Interviewer: The target is CDP-paratose 2-epimerase from Bacteroidota, possibly just one domain of it.

Its sequence is: MGVFYFKTEQLLPVDLQTAWSFFSTPGNLALITPPEMDFKTLTALDAGEIYNGLLIDYKVKPLWGIPMNWKTEIRNAQKPFAFTDVQLKGPYRCWEHTHTFTQQENGVLMQDVVKYELPMGVLGNFTHALLVRKKIEALFRYRKAAIERIFNEKGRTA

The starting minibinder is: GLIEEAYEVAEEAAEVVDPEDAAFLFQLLAAAIENGDEELFRKYKKMFRRAIRRRRREKRRRRQ

The two are predicted to dock like this:
Amino acid sequence: MGVFYFKTEQLLPVDLQTAWSFFSTPGNLALITPPEMDFKTLTALDAGEIYNGLLIDYKVKPLWGIPMNWKTEIRNAQKPFAFTDVQLKGPYRCWEHTHTFTQQENGVLMQDVVKYELPMGVLGNFTHALLVRKKIEALFRYRKAAIERIFNEKGRTA
Amino acid sequence: GLIEEAYEVAEEAAEVVDPEDAAFLFQLLAAAIENGDEELFRKYKKMFRRAIRRRRREKRRRRQ
Repeated sequence: MGVFYFKTEQLLPVDLQTAWSFFSTPGNLALITPPEMDFKTLTALDAGEIYNGLLIDYKVKPLWGIPMNWKTEIRNAQKPFAFTDVQLKGPYRCWEHTHTFTQQENGVLMQDVVKYELPMGVLGNFTHALLVRKKIEALFRYRKAAIERIFNEKGRTA
Repeated sequence: GLIEEAYEVAEEAAEVVDPEDAAFLFQLLAAAIENGDEELFRKYKKMFRRAIRRRRREKRRRRQ
């Protein structure tokens, strides 16, 4: 029975408020997801700010244009320092993605920690787990590059 | 059972896509099984097989 962790970090050339505002806005996730996934936030967020217990529904086409529904809940939100997206419905048995933001002298260090489990436990097959990890790595590699483009434009004058 | 069907579809997919995508395809089918959602499983299986057939046809044309 395998619980896996994926961790990555990125220094953001913006202030803490800007980092928090961007990542705590669920609609912005589409801006940092590969466009072929056609990622859409279905939940209307009139308040504009996340809070503990907020349920967010997404529609995504992760493979061959085939639609999948993904539902998450926001937990442990500590503005502007941290929040966790917890999967309630989706392709994993468990998916918990914690974002943390730490003010540093030359920017904000953003750290992502994903705790995940594959469905059916039998997917603890070593080869399969490595392939799923590679797909997660590729997604975050794209995300990191997209964030750099977005925040270099925003942070150029700062 | 359903898990064997999921492996068959993933093996077929591996002929026409990267191993990572075939693994994710299997993951989607396995999640449907674990959640007891046979309707979603059958829907995904049908959609995946249609996509596999199309990609096999495209591969044949590129070789010719």

All structures and outcomes here are computed predictions, with no experimental check.

For the first candidate, what is the predicted effect on binding of mutating the binder's Tyr44 to Phe and Phe48 to Val?

Designer: Negative. Both sit in the binder's third helix, where Tyr44 rests on the target's Ile66 and Phe48 on its Trp64 and Ile66. The candidate has no reliable pose, so new contacts are unknown. Valine may be too small to cover that greasy loop, though the lost tyrosine hydroxyl could also matter.

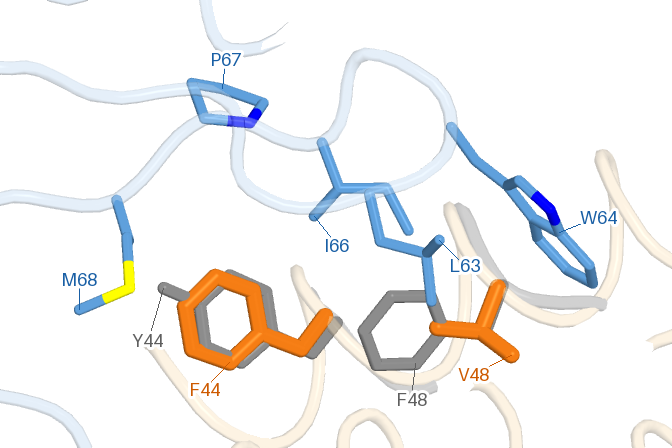
Phe48 to Val and Tyr44 to Phe near Trp64 and Ile66, with old side chains in gray, new ones in orange and target residues in blue. Here and below, any dashes link polar atoms that lie close in one sampled model; the text follows the consensus of the predictions, so the two can differ.

Interviewer: How does a candidate with Glu34 to Asp and Met47 to Ile fare against the parent?

Designer: It is predicted to fare worse, and its placement is uncertain. Glu34, in the second helix, forms a salt bridge with the target's Arg93 and a hydrogen bond to its Met120 backbone. Aspartate keeps the charge but may be too short to reach both. Met47 lies against the target's Ile66, and replacing it could contribute too.

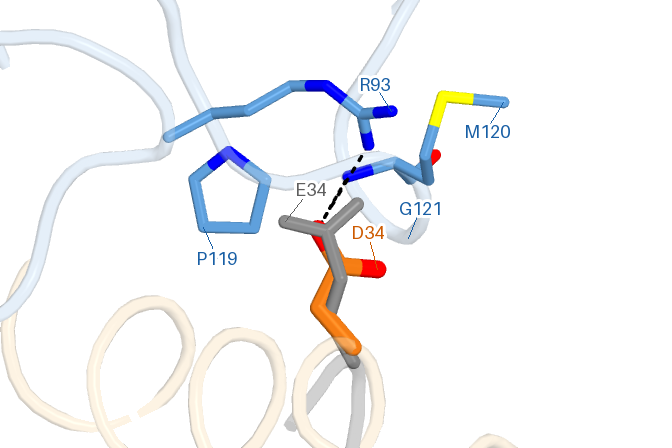
Glu34 to Asp beside the target's Arg93 and Met120.

Interviewer: Would Met47 to Asp and Arg55 to Phe make the binder hold on more firmly?

Designer: Yes, the prediction is a firmer hold, and this becomes the parent. Both third-helix positions keep their target partners, Ile66 for Asp47 and Trp64 for Phe55. The binder's Asp21 also gains a hydrogen bond to Trp64. An aromatic ring plausibly suits tryptophan, but the two mutations can't be credited separately.

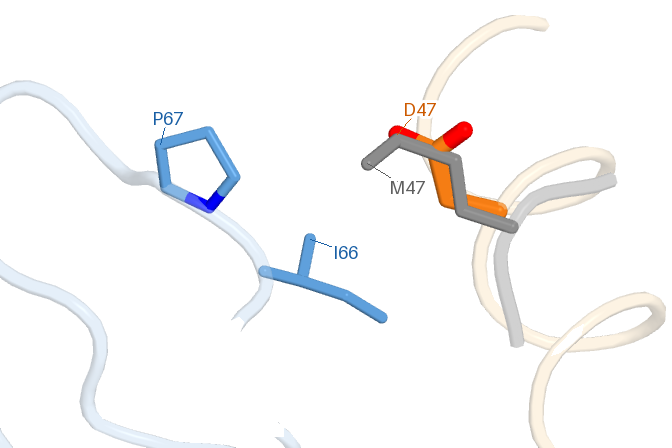
Met47 to Asp next to the target's Ile66 and Pro67.

Interviewer: What is the expected effect of Leu25 to Phe with Glu34 to Ile?

Designer: Strongly negative, with no dependable pose. Isoleucine cannot make Glu34's salt bridge or side-chain hydrogen bond. Leu25, in the same helix, touches the target's Trp64, and a larger ring there might crowd it.

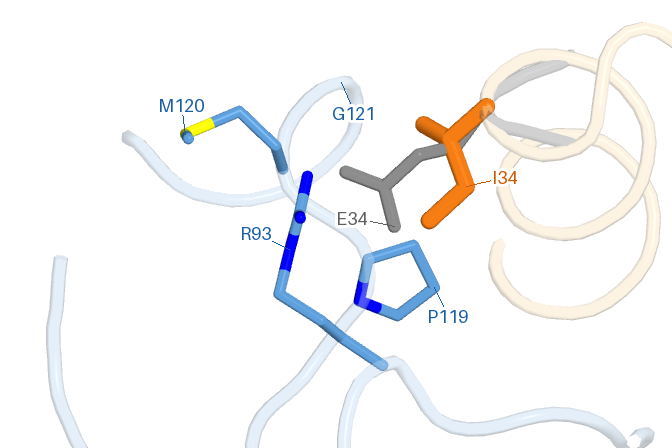
Glu34 to Ile near the target's Arg93, Pro119 and Met120.

Interviewer: How does Leu28 to Met with Lys43 to Arg compare with the parent?

Designer: It does better in the prediction, and both mutations carry forward. Leu28, midway along the second helix, touches the target's Met68 and Pro91; methionine meets Met68 and Pro62 instead. Its flexible chain may fit that nonpolar patch better. Position 43 has no lasting target contact as either residue, so Met28 is the likelier cause, though it isn't tested alone.

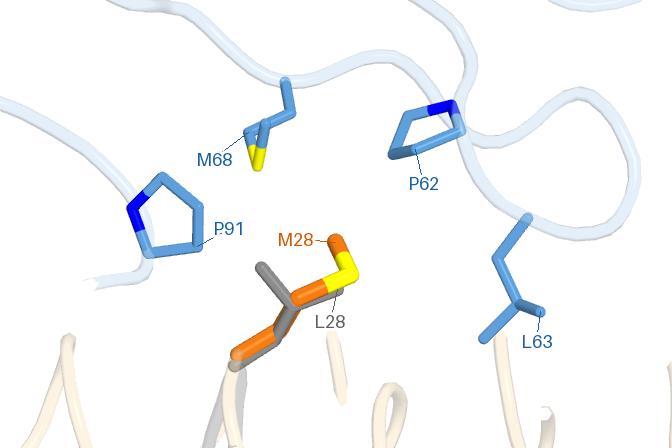
Leu28 to Met among the target's Pro62, Met68 and Pro91.

Interviewer: Would Gln27 to Glu and Ala31 to Leu tighten the grip?

Designer: No, the modelled grip is far weaker. Gln27, in the second helix, hydrogen-bonds to the target's Pro91 backbone and lies against Tyr92 and Pro119. Glutamate, with no hydrogen to donate, keeps only the Pro119 contact. One turn along, Leu31 touches more than alanine does, adding the target's Tyr92 and Arg93, but its bulk may disturb the fit.

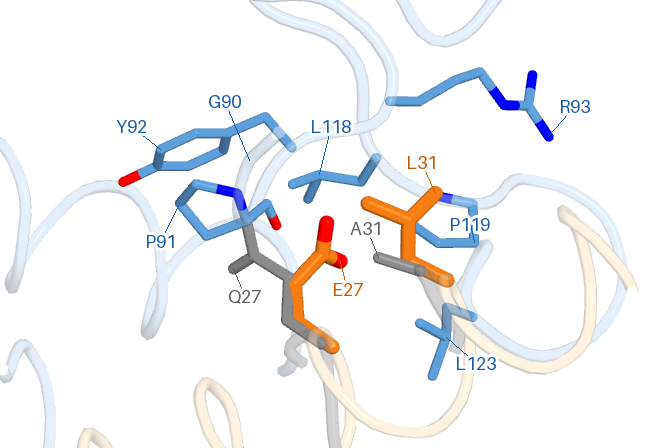
Gln27 to Glu and Ala31 to Leu by the target's Pro91, Tyr92 and Pro119.

Interviewer: What do Asp21 to Pro and Gln27 to Phe do to predicted binding?

Designer: They harm it greatly. Early in the second helix, proline gives up Asp21's salt bridge to the target's Lys135 and its hydrogen bond to Trp64. Phe27 reaches the target's Val122 and Val132 but loses the bond to Pro91, while the binder's Pro19 and Glu20 slip off the target's Leu131. Extra greasy contact apparently doesn't replace those polar links.

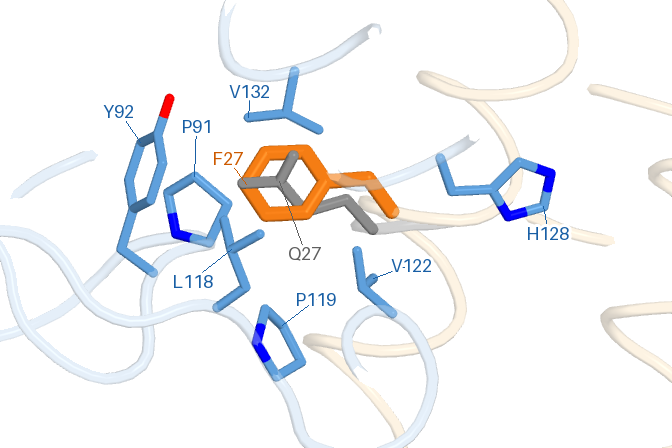
Gln27 to Phe near the target's Pro91, Tyr92, Val122 and Val132.

Interviewer: How does the candidate with Ala30 to Phe and Glu34 to Tyr fare?

Designer: Far worse than the parent, by prediction. In the second helix, Phe30 adds the target's Met120 to alanine's contact with Pro119. Tyr34 finds a hydrogen bond to the target's Tyr92 backbone, but surrenders the links to Arg93 and the Met120 backbone. That looks like a poor trade, and two large rings may also be hard to accommodate.

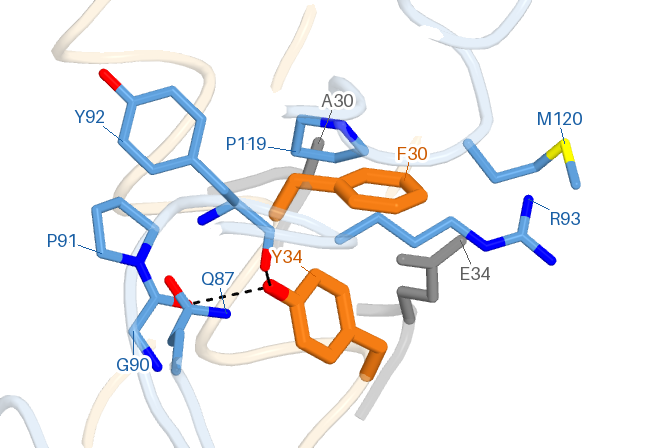
Glu34 to Tyr and Ala30 to Phe by the target's Tyr92, Arg93, Pro119 and Met120.

Interviewer: Would the binder hold more firmly with Met28 to Ile and Ile52 to Glu?

Designer: No, less firmly, as computed. Met28 sits against the target's Pro62 and Met68, whereas the shorter, branched isoleucine only grazes that patch. In the third helix, Ile52 touches the target's Trp64 and glutamate makes no stable contact. Both mutations thin the nonpolar packing, which may explain the decline.

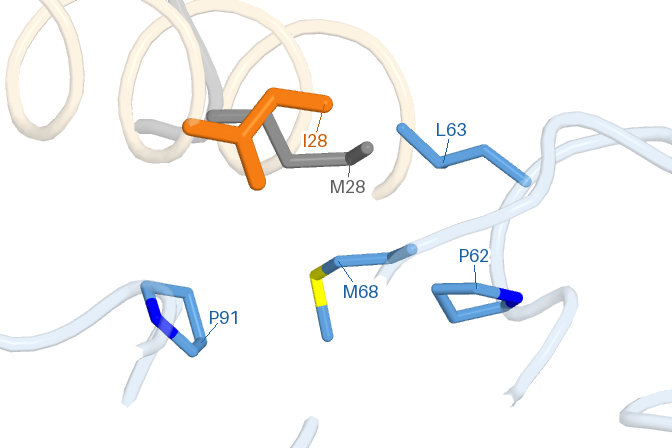
Met28 to Ile near the target's Pro62, Leu63, Met68 and Pro91.

Interviewer: What effect is predicted for Ala23 to Ser with Ala30 to Arg?

Designer: A large negative one, and the binder has no trustworthy placement. These second-helix alanines lie close to the target, Ala23 against its His128 and Leu131, and Ala30 against its Pro119. Serine is more polar and less helix-friendly, and arginine is long and charged, so either could spoil a snug fit.

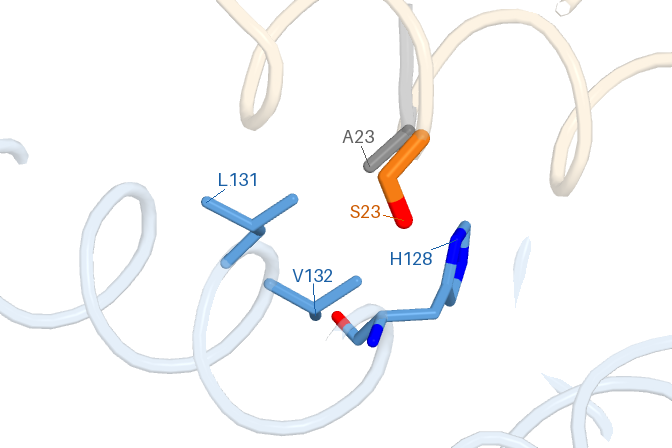
Ala23 to Ser, overlaid on the parent's pose, near the target's His128 and Leu131.

Interviewer: How does Phe48 to Leu with Phe55 to Met measure up to the parent?

Designer: It is expected to do far worse. Phe48 spans the target's Leu63, Trp64 and Ile66, while leucine reaches only Ile66. Met55 still touches Trp64. As with valine earlier, a smaller residue at 48 seems to leave the loop poorly covered, though losing the ring at 55 may add to the cost.

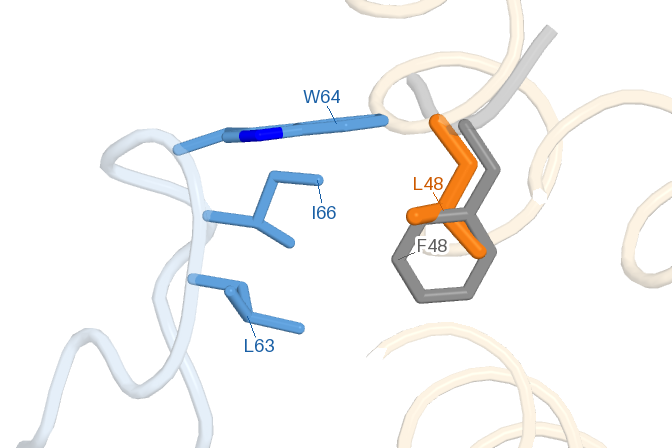
Phe48 to Leu against the target's Leu63, Trp64 and Ile66.

Interviewer: Would Glu20 to Trp and Phe26 to Gln give a firmer hold?

Designer: No, a far weaker one is predicted, without a reliable pose. Both second-helix residues face a target helix, where Glu20 forms a salt bridge with Lys134 and Phe26 leans on His128. Tryptophan removes an acid next to lysines, and glutamine removes an aromatic surface; either loss could be responsible.

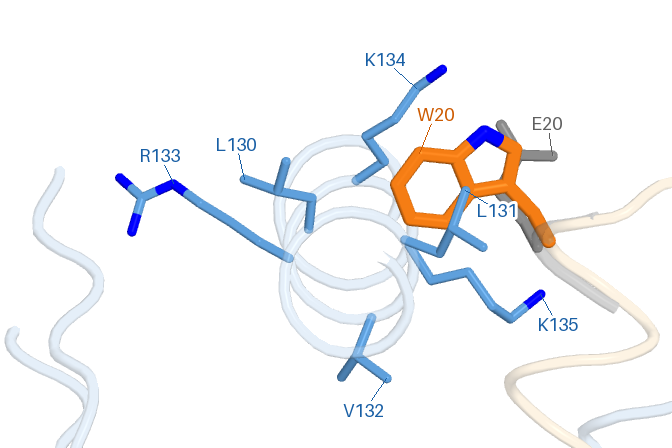
Glu20 to Trp, overlaid on the parent's pose, near the target's Leu131, Lys134 and Lys135.

Interviewer: What is the computed effect of Val17 to Ala and Leu25 to Ala?

Designer: Positive, so this is the new parent. Position 17, in the loop before the second helix, and position 25 both still touch the target's Trp64. The binder's Ala13 now reaches it too, and Met28 gains the target's Leu63, although Asp21 loses its hydrogen bond to Trp64. Smaller side chains may let the tryptophan settle closer.

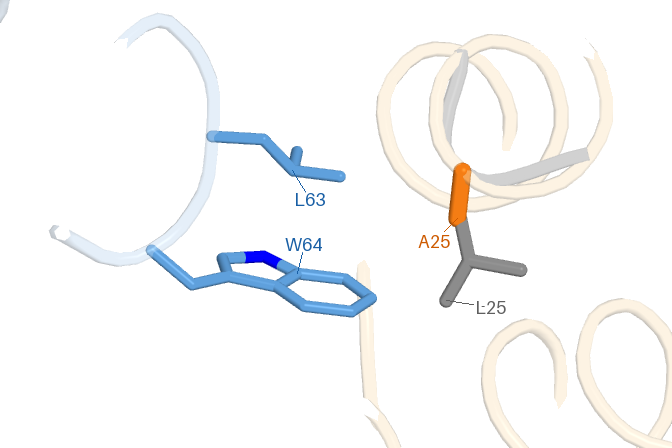
Leu25 to Ala beside the target's Leu63 and Trp64.

Interviewer: How does a candidate carrying Asp21 to Phe and Glu34 to Arg fare?

Designer: Far worse in the prediction, with no settled pose. It removes acids at both ends of the second helix, which pair with the target's Lys135 and Arg93. Arginine at 34 might also repel Arg93.

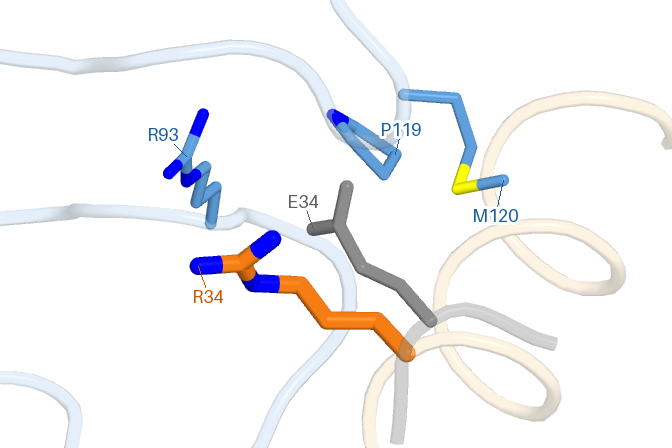
Glu34 to Arg near the target's Arg93, Pro119 and Met120.

Interviewer: Would Phe48 to Tyr and Ala51 to Leu strengthen the hold?

Designer: No, the predicted hold is much weaker. Tyr48 keeps all of phenylalanine's partners, and Leu51, a turn further along the third helix, adds the target's Ile66 to Trp64. However, the binder's Ala25 loses Trp64, and Met28 loses the target's Pro62 and Leu63. The added bulk may nudge that loop away from the second helix.

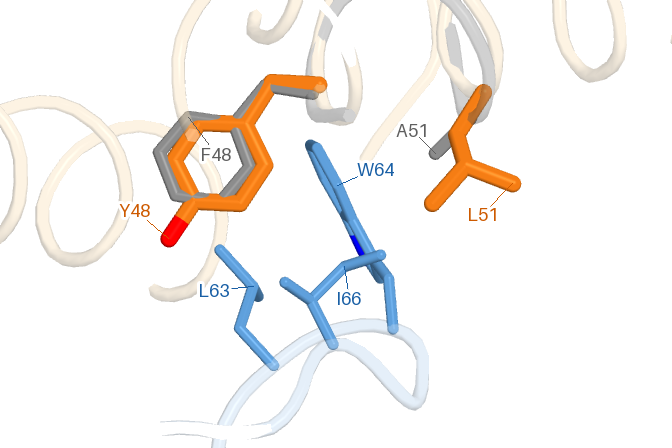
Phe48 to Tyr and Ala51 to Leu by the target's Leu63, Trp64 and Ile66.

Interviewer: What should Pro19 to Trp and Phe24 to Gly do to binding?

Designer: The predicted effect is strongly negative. At the start of the second helix, Trp19 touches the target's Leu131 just as proline does. Phe24 bridges the target's Pro62, Leu63, Pro91 and Lys135, whereas glycine merely brushes Leu63. That probably leaves a central gap, and glycine may loosen the helix too.

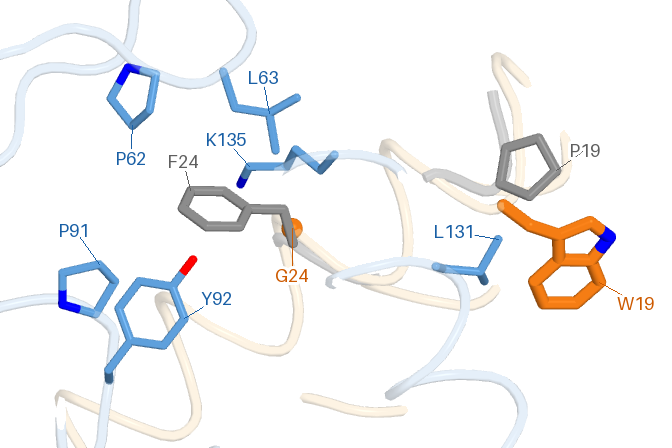
Phe24 to Gly and Pro19 to Trp near the target's Pro62, Leu63, Pro91 and Leu131.

Interviewer: How does Asp21 to Glu with Glu34 to Arg compare with the parent?

Designer: It is modelled as far worse. Glu21 hydrogen-bonds to the target's Trp64 but lacks aspartate's salt bridge to Lys135, despite having the same charge. Arg34 loses the bond to the target's Met120 backbone and puts a positive charge beside Arg93, which is likely unfavorable.

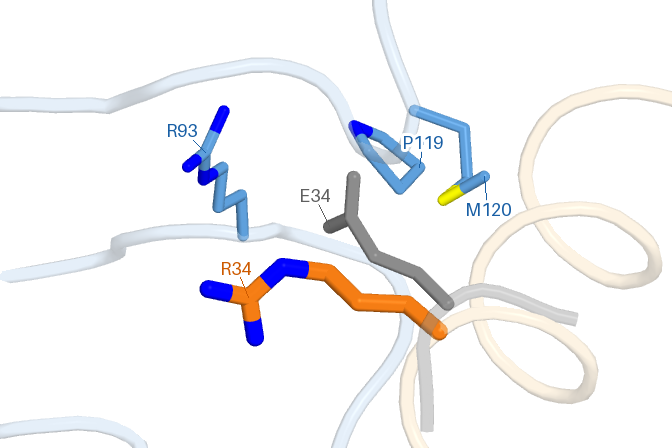
Glu34 to Arg alongside the target's Arg93.

Interviewer: Would Glu34 to Met and Tyr44 to Met make it hold more firmly?

Designer: No, far less firmly, according to the prediction. Met34 rests on the target's Arg93, Pro119 and Met120, but makes neither of glutamate's polar bonds. Tyr44 only skims the target's Ile66, Pro67 and Met68, and methionine has no persistent contact there. The polar loss at 34 seems the likelier cause.

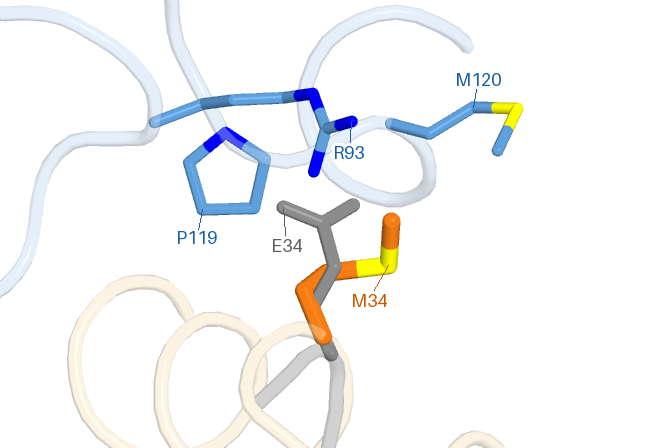
Glu34 to Met by the target's Arg93, Pro119 and Met120.

Interviewer: Which design comes out best overall?

Designer: The parent carrying Val17 to Ala, Leu25 to Ala, Leu28 to Met, Lys43 to Arg, Met47 to Asp and Arg55 to Phe. It is predicted to be far better than the start, with a confidently modelled interface.

Its sequence is: GLIEEAYEVAEEAAEVADPEDAAFAFQMLAAAIENGDEELFRRYKKDFRRAIRRFRREKRRRRQ

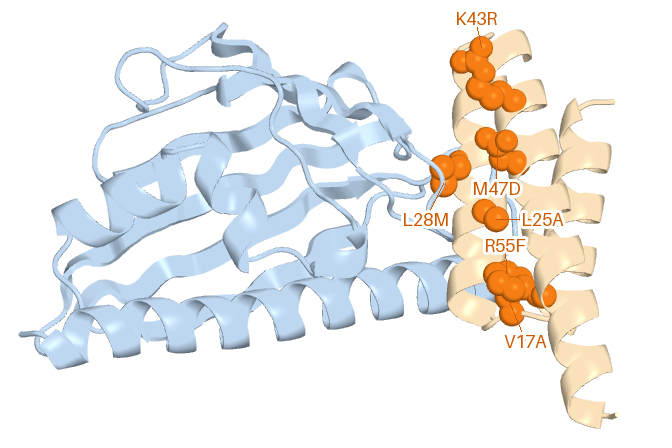
The final complex, with the target in pale blue, the binder in pale orange and side chains that differ from the start as orange spheres.

Interviewer: What does this target want from a binder?

Designer: The predictions favor a second helix that pairs nonpolar packing with well-placed polar groups. Phe24 and Met28 cover the patch around the target's Pro62 and Leu63, and Gln27 donates a hydrogen bond to its Pro91 backbone. Acids at 20 and 21 face the target's Lys134 and Lys135, while Glu34 links its Arg93 and Met120 backbone. Around the target's Trp64, the favored mix is phenylalanine at 48 and 55 with alanine at 17, 25 and 51.

The predictions disfavor replacing Glu34, Asp21 or Gln27, shrinking Phe24 or Phe48, and enlarging the alanines at 23, 30, 31 or 51, even when that adds contacts. Since every mutation comes paired with another, these preferences for single positions remain inferences.